Client: The target is a multi-ubiquitin domain-containing protein from Actinomycetes.

Target sequence: MPMADAAPKTVTITVDREPVSGVPRHTTPNEILRLAGISPASHYLVKITGRHQESFEGRGEEPITVHEHEKFVSLSTGPTPTS

Starting nanobody: EVQLVESGGGVVQPGGSLRLSCAASGFTFRYASMYWYRQAAGIERELIAYINGNGITEYVDSVKGRFTISRDNSENTMYLQMNSLRAEDTGLYYCAFWGVRLDDDGEYYWKYLHWGQGTLVTVSS

Co-folded model of the target and the binder:
Amino acid sequence: MPMADAAPKTVTITVDREPVSGVPRHTTPNEILRLAGISPASHYLVKITGRHQESFEGRGEEPITVHEHEKFVSLSTGPTPTS
Amino acid sequence: EVQLVESGGGVVQPGGSLRLSCAASGFTFRYASMYWYRQAAGIERELIAYINGNGITEYVDSVKGRFTISRDNSENTMYLQMNSLRAEDTGLYYCAFWGVRLDDDGEYYWKYLHWGQGTLVTVSS
Repeated sequence: MPMADAAPKTVTITVDREPVSGVPRHTTPNEILRLAGISPASHYLVKITGRHQESFEGRGEEPITVHEHEKFVSLSTGPTPTS
Repeated sequence: EVQLVESGGGVVQPGGSLRLSCAASGFTFRYASMYWYRQAAGIERELIAYINGNGITEYVDSVKGRFTISRDNSENTMYLQMNSLRAEDTGLYYCAFWGVRLDDDGEYYWKYLHWGQGTLVTVSS
């Protein structure tokens, strides 16, 4: 028997100090950037928890779970070392 | 907060070897890209090697074949094995992590290359 439709499994998070609502709980760093209006071609996501940070550089398509009020910042990909 | 501590520097003859270590905290080390830089007296720091979260490595031409970067994610430690050392390898060696610096309130941020204090390598003939 179907239950009544539940509210969408979405949360509101912060990207670059701006709220981003309607974010699926199961998503990717690149999808978060797109929802925030930021290009994944030129930026990557970093998760901030207090004074701790987790970089998603090179991991933009990795599945992640996000929670209400989580804090993220975007960084430009910038030059990386090459030989 | 991000902290990086280099060790393993010392004095060595040309042709010798040293292994540098970089102990890391304040960020999720496992998938972070990590960098080694060096600085000889009177010049700017130069990037010499990096290792990304998947273990892919890159080296500048001057150290290729002589230096090997590696990581131990269980110890939150990066290493630089330096073989066939030359006088021009003398300098202060830094490990580094590109991340974020936050203000005291955590309200403002910017992209920042976090550095350790450095460990000195002297190759003397």

Consultant: Every structure and binding outcome here is predicted, and none is measured.

Client: Numbering sequentially along each chain, can you tell me whether E58→D in the binder's CDR2 improves affinity?

Consultant: No, predicted affinity drops sharply. E58 has no steady contact with the target, yet the shorter aspartate leaves the binder without a reliable pose. The contacts don't explain this, and the start remains the working design.

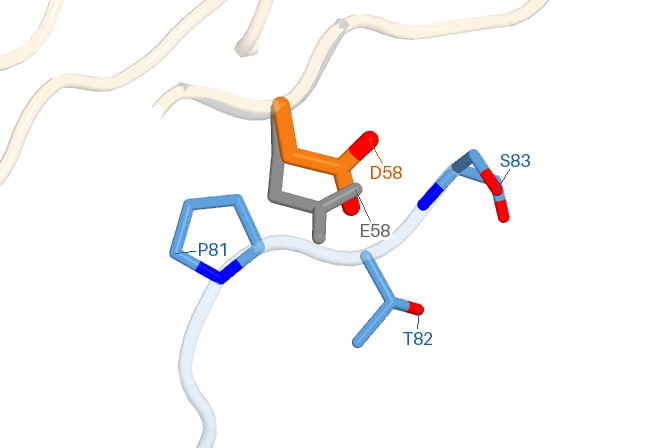
E58→D laid onto the earlier pose, with the old side chain gray, the new one orange and target P81, T82 and S83 blue. Each close-up shows one of several predicted models, with close polar atoms joined by dashes; some don't hold up in repeat predictions, and the text doesn't count them.

Client: Does the nanobody bind better with W98→P in CDR3?

Consultant: Yes, it is predicted to bind better. Tryptophan only grazes target Y44, while proline grazes Y44, E57 and L75. Elsewhere, binder G26 gains a backbone hydrogen bond to target H52, and binder V60 meets target P81. Less bulk or a stiffer loop may help the binder settle. P98 joins the working design.

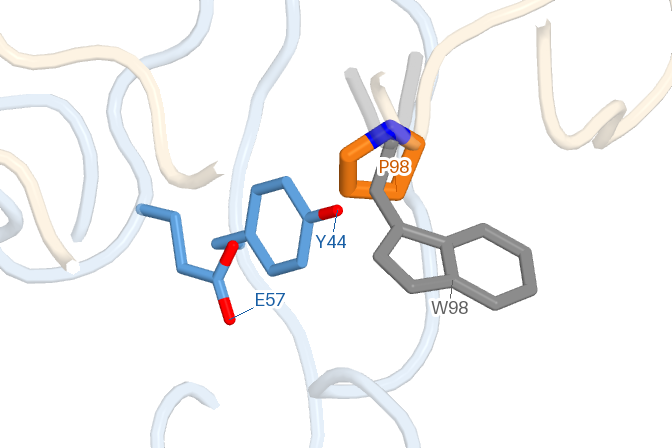
W98→P beside target Y44 and E57.

Client: Suppose someone swaps in V100→S in CDR3. Is that an upgrade?

Consultant: No, a large predicted downgrade, with no dependable pose. Valine rests against target strand residues I48, Q53 and V73, and its backbone bonds to Q53. Serine is probably too small and polar for this largely hydrophobic patch.

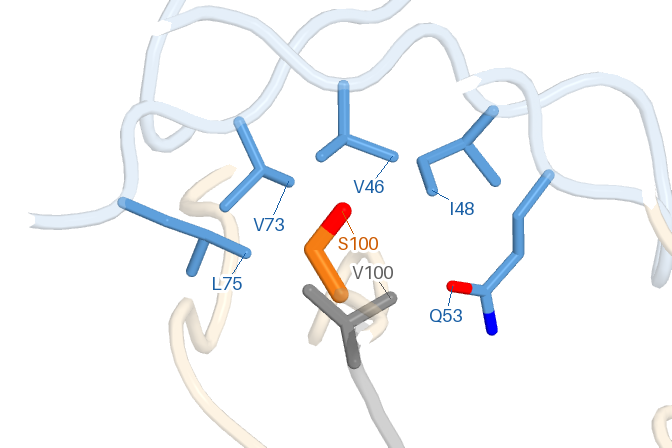
V100→S laid onto the earlier pose, near target I48, Q53 and V73.

Client: Do S33→N in CDR1 plus V100→R and K111→F in CDR3 improve affinity?

Consultant: No, modelled affinity drops steeply, and no convincing complex forms. Beforehand, binder S33 hydrogen-bonds to target E57, binder K111 lies against target L75, and V100 covers the hydrophobic patch. Burying arginine there seems costly, but this round isolates no substitution.

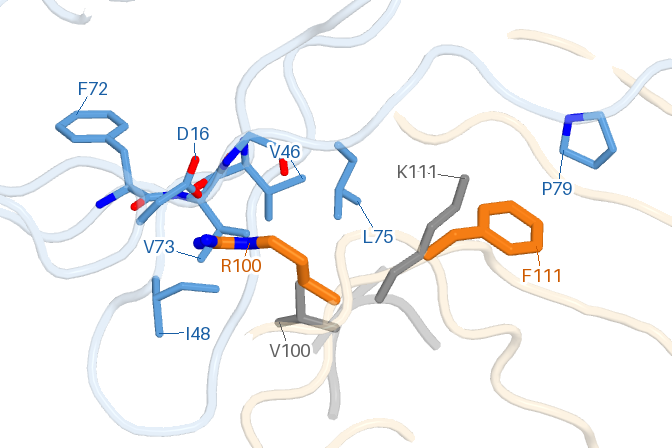
V100→R and K111→F laid onto the earlier pose, near target I48, V73 and L75.

Client: Is binding better with T28→Y in CDR1?

Consultant: No, it is predicted to be worse. Tyrosine keeps the backbone pairing with target Q53 and the contact with E54, but loses both hydrogen bonds to target H52. Threonine's compact shape and hydroxyl probably suit this strand better.

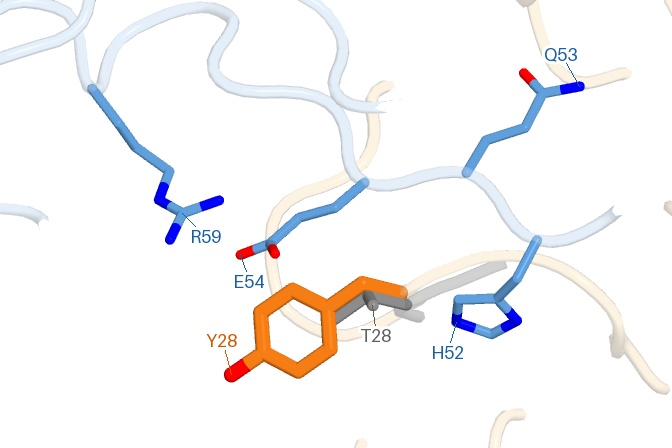
T28→Y beside target H52, Q53 and E54.

Client: Would S33→E be an upgrade?

Consultant: No, a large computed downgrade. A hydrogen bond to target E57 gives way to two neighbouring negative charges, which likely repel. Contact with target P81 also passes from binder L47 and V60 to binder Y35 and L113.

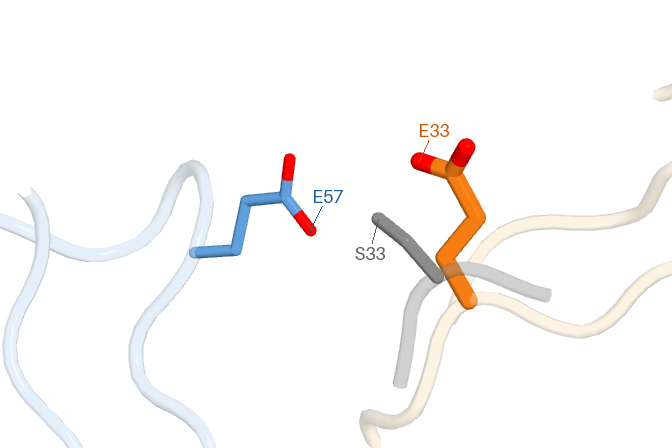
S33→E beside target E57.

Client: Can you tell me whether V100→H improves affinity?

Consultant: No, predicted affinity falls heavily, and the pose becomes uncertain. Histidine's larger, polar ring presumably fits poorly where valine meets target I48 and V73.

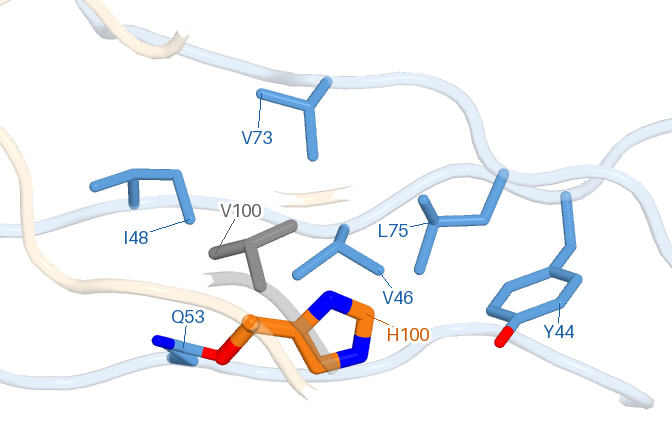
V100→H among target V46, I48, Q53 and V73.

Client: Does it bind better with T28→N and Y35→K in CDR1, plus D103→E in CDR3?

Consultant: No, much worse in the prediction, and the pose shifts. N28 bonds to target H52 but loses the backbone pairing with Q53. K35 trades tyrosine's contacts with target P79 for a salt bridge to target E57, and E103 loses a backbone bond to target R51. The new bridge evidently doesn't compensate, though the three effects can't be separated.

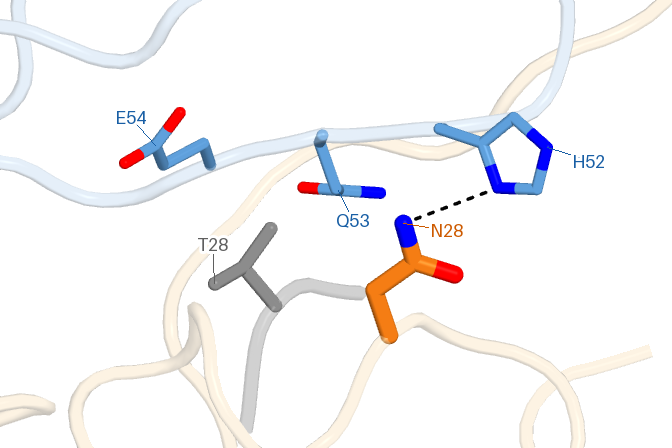
T28→N beside target H52, Q53 and E54.

Client: Suppose E58→D goes in now, alongside P98. Is that an upgrade?

Consultant: Yes, a predicted upgrade. Here E58 rests against target P81. Aspartate keeps that contact and adds target T82, hydrogen-bonding to both its backbone and side chain. Only P98 distinguishes this from the first round, so it may seat the binder where the shorter acid fits the target's tail. The working design now carries D58 and P98.

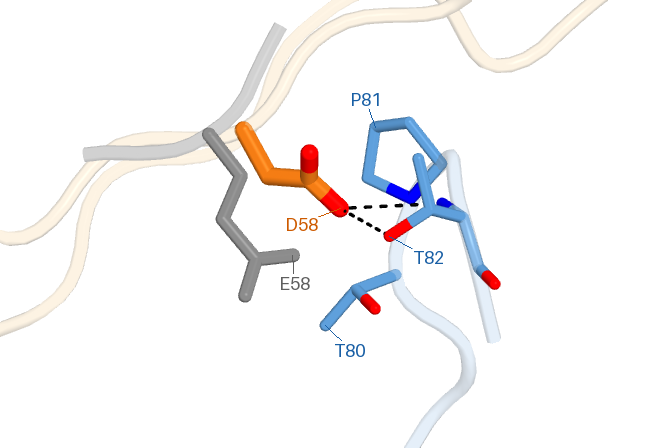
E58→D beside target T80, P81 and T82.

Client: Does T28→D improve affinity?

Consultant: No, expected affinity drops. The backbone pairing with target Q53 survives, but both bonds to target H52 disappear. Aspartate also brings a negative charge near target E54, probably adding repulsion.

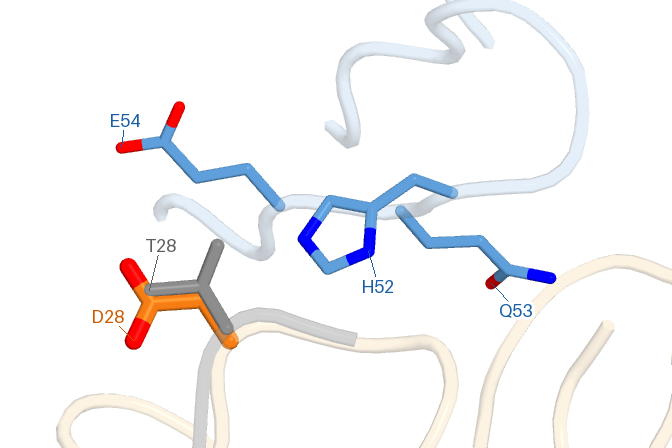
T28→D beside target H52, Q53 and E54.

Client: Is binding better with Y31→G in CDR1, plus Y108→P and Y109→L in CDR3?

Consultant: Yes, modelled binding is better. G31 largely gives up contact with target R59. L109 only brushes target R17, where tyrosine bonds to its backbone and also touches target V73. P108, however, keeps contact with R17, adds a backbone bond to it and reaches V73. Binder E107 gains a salt bridge to target K71, and binder V100 meets target V46. Proline may shape the loop favorably, but no substitution earns the credit alone. All three enter the working design.

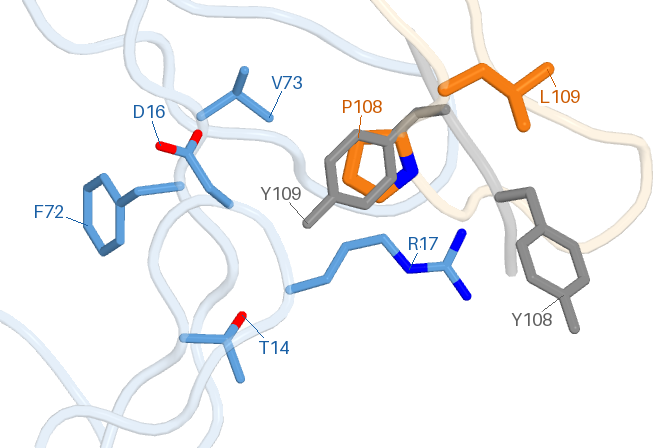
Y108→P and Y109→L near target D16, R17 and V73.

Client: Would T28→D and V100→I, with I56→G in CDR2, be an upgrade?

Consultant: No, a major predicted downgrade, with a shifted pose. D28 loses its hold on target H52, Q53 and E54, and binder E1 lets go of target R51. I100 still touches target V46 and V73 but loses I48 and L75. Binder position 56 has no steady contact before or after. Which substitution matters most is unresolved.

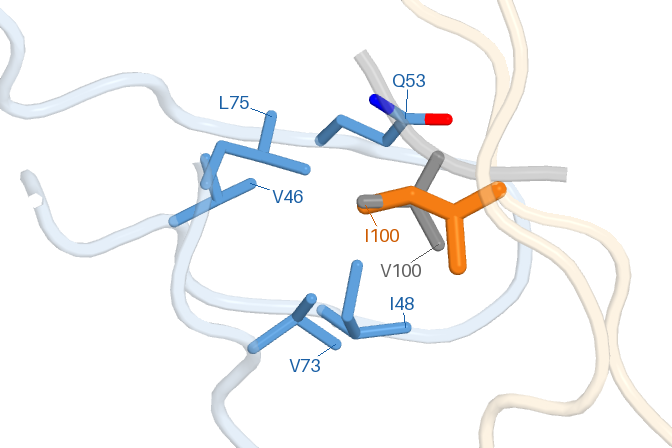
V100→I among target V46, I48, V73 and L75.

Client: Can you tell me whether D58→W improves affinity?

Consultant: No, computed affinity drops sharply. Contact with target P81 and both hydrogen bonds to T82 vanish, and binder Y35 loses its bond to target P79. The bulky ring apparently can't replace a small hydrogen-bond acceptor along this tail.

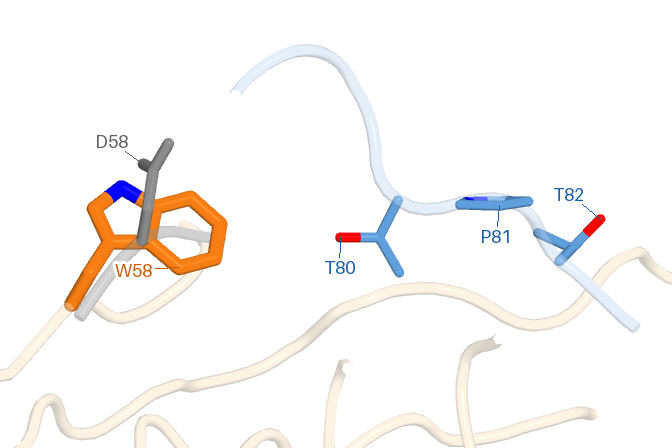
D58→W beside target T80, P81 and T82.

Client: Does it bind better with G99→S in CDR3?

Consultant: No, it is predicted to be far worse. Glycine only skims target Q53 and L75. Serine adds a hydrogen bond to Q53, but binder E1 and V2 lose their contacts with target R51 and Q53. Even a small side chain here may disturb how the binder sits.

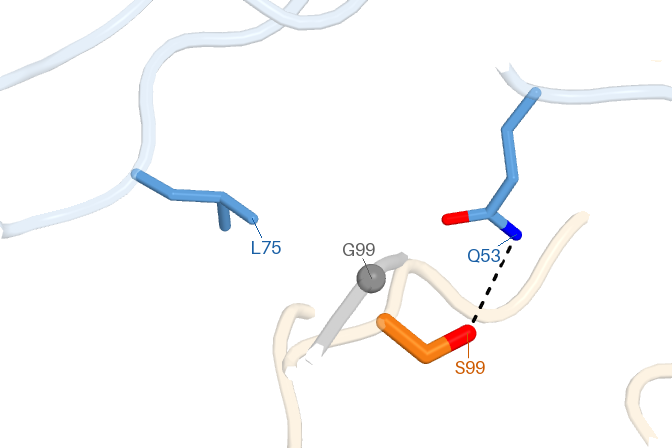
G99→S beside target Q53 and L75.

Client: Suppose someone swaps in G26→L in CDR1. Is that an upgrade?

Consultant: No, a large modelled downgrade. Leucine keeps the backbone pairing with target Q53 but loses the bond to H52, while binder E1 loses its pairing with target R51. Glycine may allow a backbone shape that leucine resists.

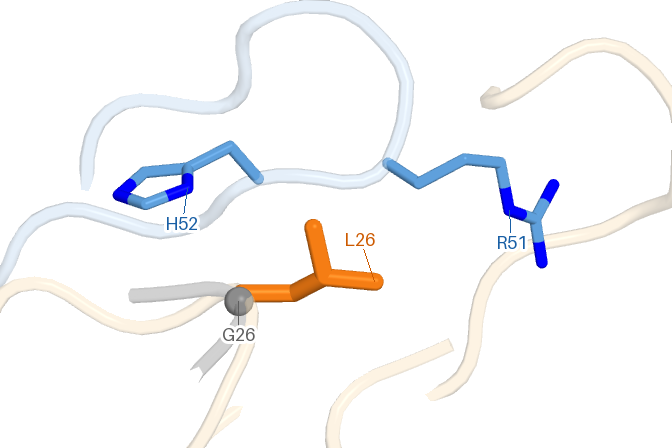
G26→L beside target R51 and H52.

Client: Does G26→E, with L102→F and G106→L in CDR3, improve affinity?

Consultant: No, predicted affinity plunges, leaving no trustworthy pose. In the working design, G26 bonds to target H52 and Q53, L102 lies against target I48 and R51, and G106 bonds to target K71. Replacing two glycines could strain the loops, and phenylalanine could crowd its site, but the effects are entangled.

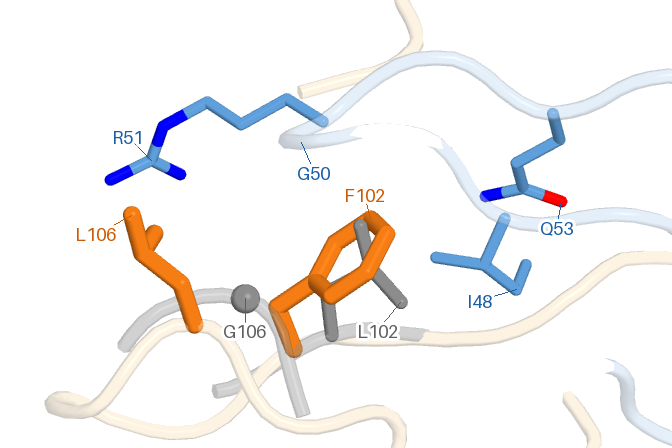
L102→F and G106→L, with target I48, G50, R51 and Q53.

Client: Is binding better with T28→Q, V100→N and P108→L?

Consultant: No, it is expected to be much worse, with no settled pose. Three sites change together: the target's H52 to E54 strand, its hydrophobic patch and its R17 all face new partners. A polar residue replacing valine is a plausible contributor, given the serine and histidine rounds.

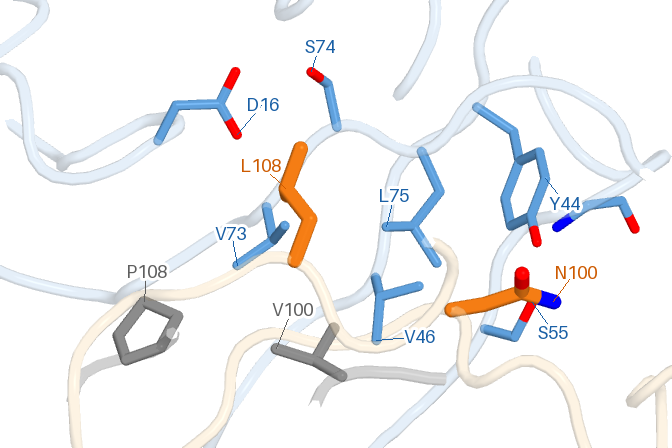
V100→N and P108→L laid onto the earlier pose, near target V46, V73 and L75.

Client: Which design comes out best overall?

Consultant: The one carrying Y31→G, E58→D, W98→P, Y108→P and Y109→L. It is predicted to bind far better than the start, with a confidently modelled interface.

Final sequence: EVQLVESGGGVVQPGGSLRLSCAASGFTFRGASMYWYRQAAGIERELIAYINGNGITDYVDSVKGRFTISRDNSENTMYLQMNSLRAEDTGLYYCAFPGVRLDDDGEPLWKYLHWGQGTLVTVSS

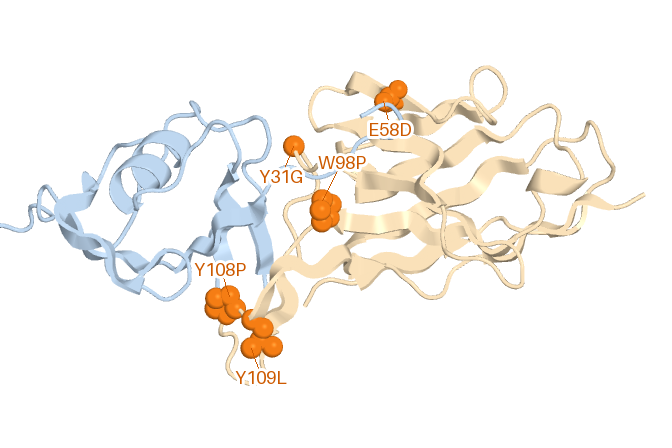
The final complex, with the target pale blue, the binder pale orange and side chains that differ from the start as orange spheres.

Client: What does this target want from a binder?

Consultant: The predictions favor backbone pairing with target R51 and Q53 through binder E1, G26 and T28, with threonine also bonding to target H52. They favor a compact hydrophobic valine at binder 100 against target V46, I48, V73 and L75, and a small, neutral serine at binder 33 facing target E57.

Along the target's tail, they favor binder D58 bonding to target T82, provided binder P98 is present. Binder G31, P108 and L109 are favored as a set, with CDR3 engaging target R17, K71 and V73.

They disfavor acids at binder 28 and 33, near target E54 and E57, along with polar residues at binder 100, large aromatics at 28 or 58, and added side chains at glycines 26 and 99.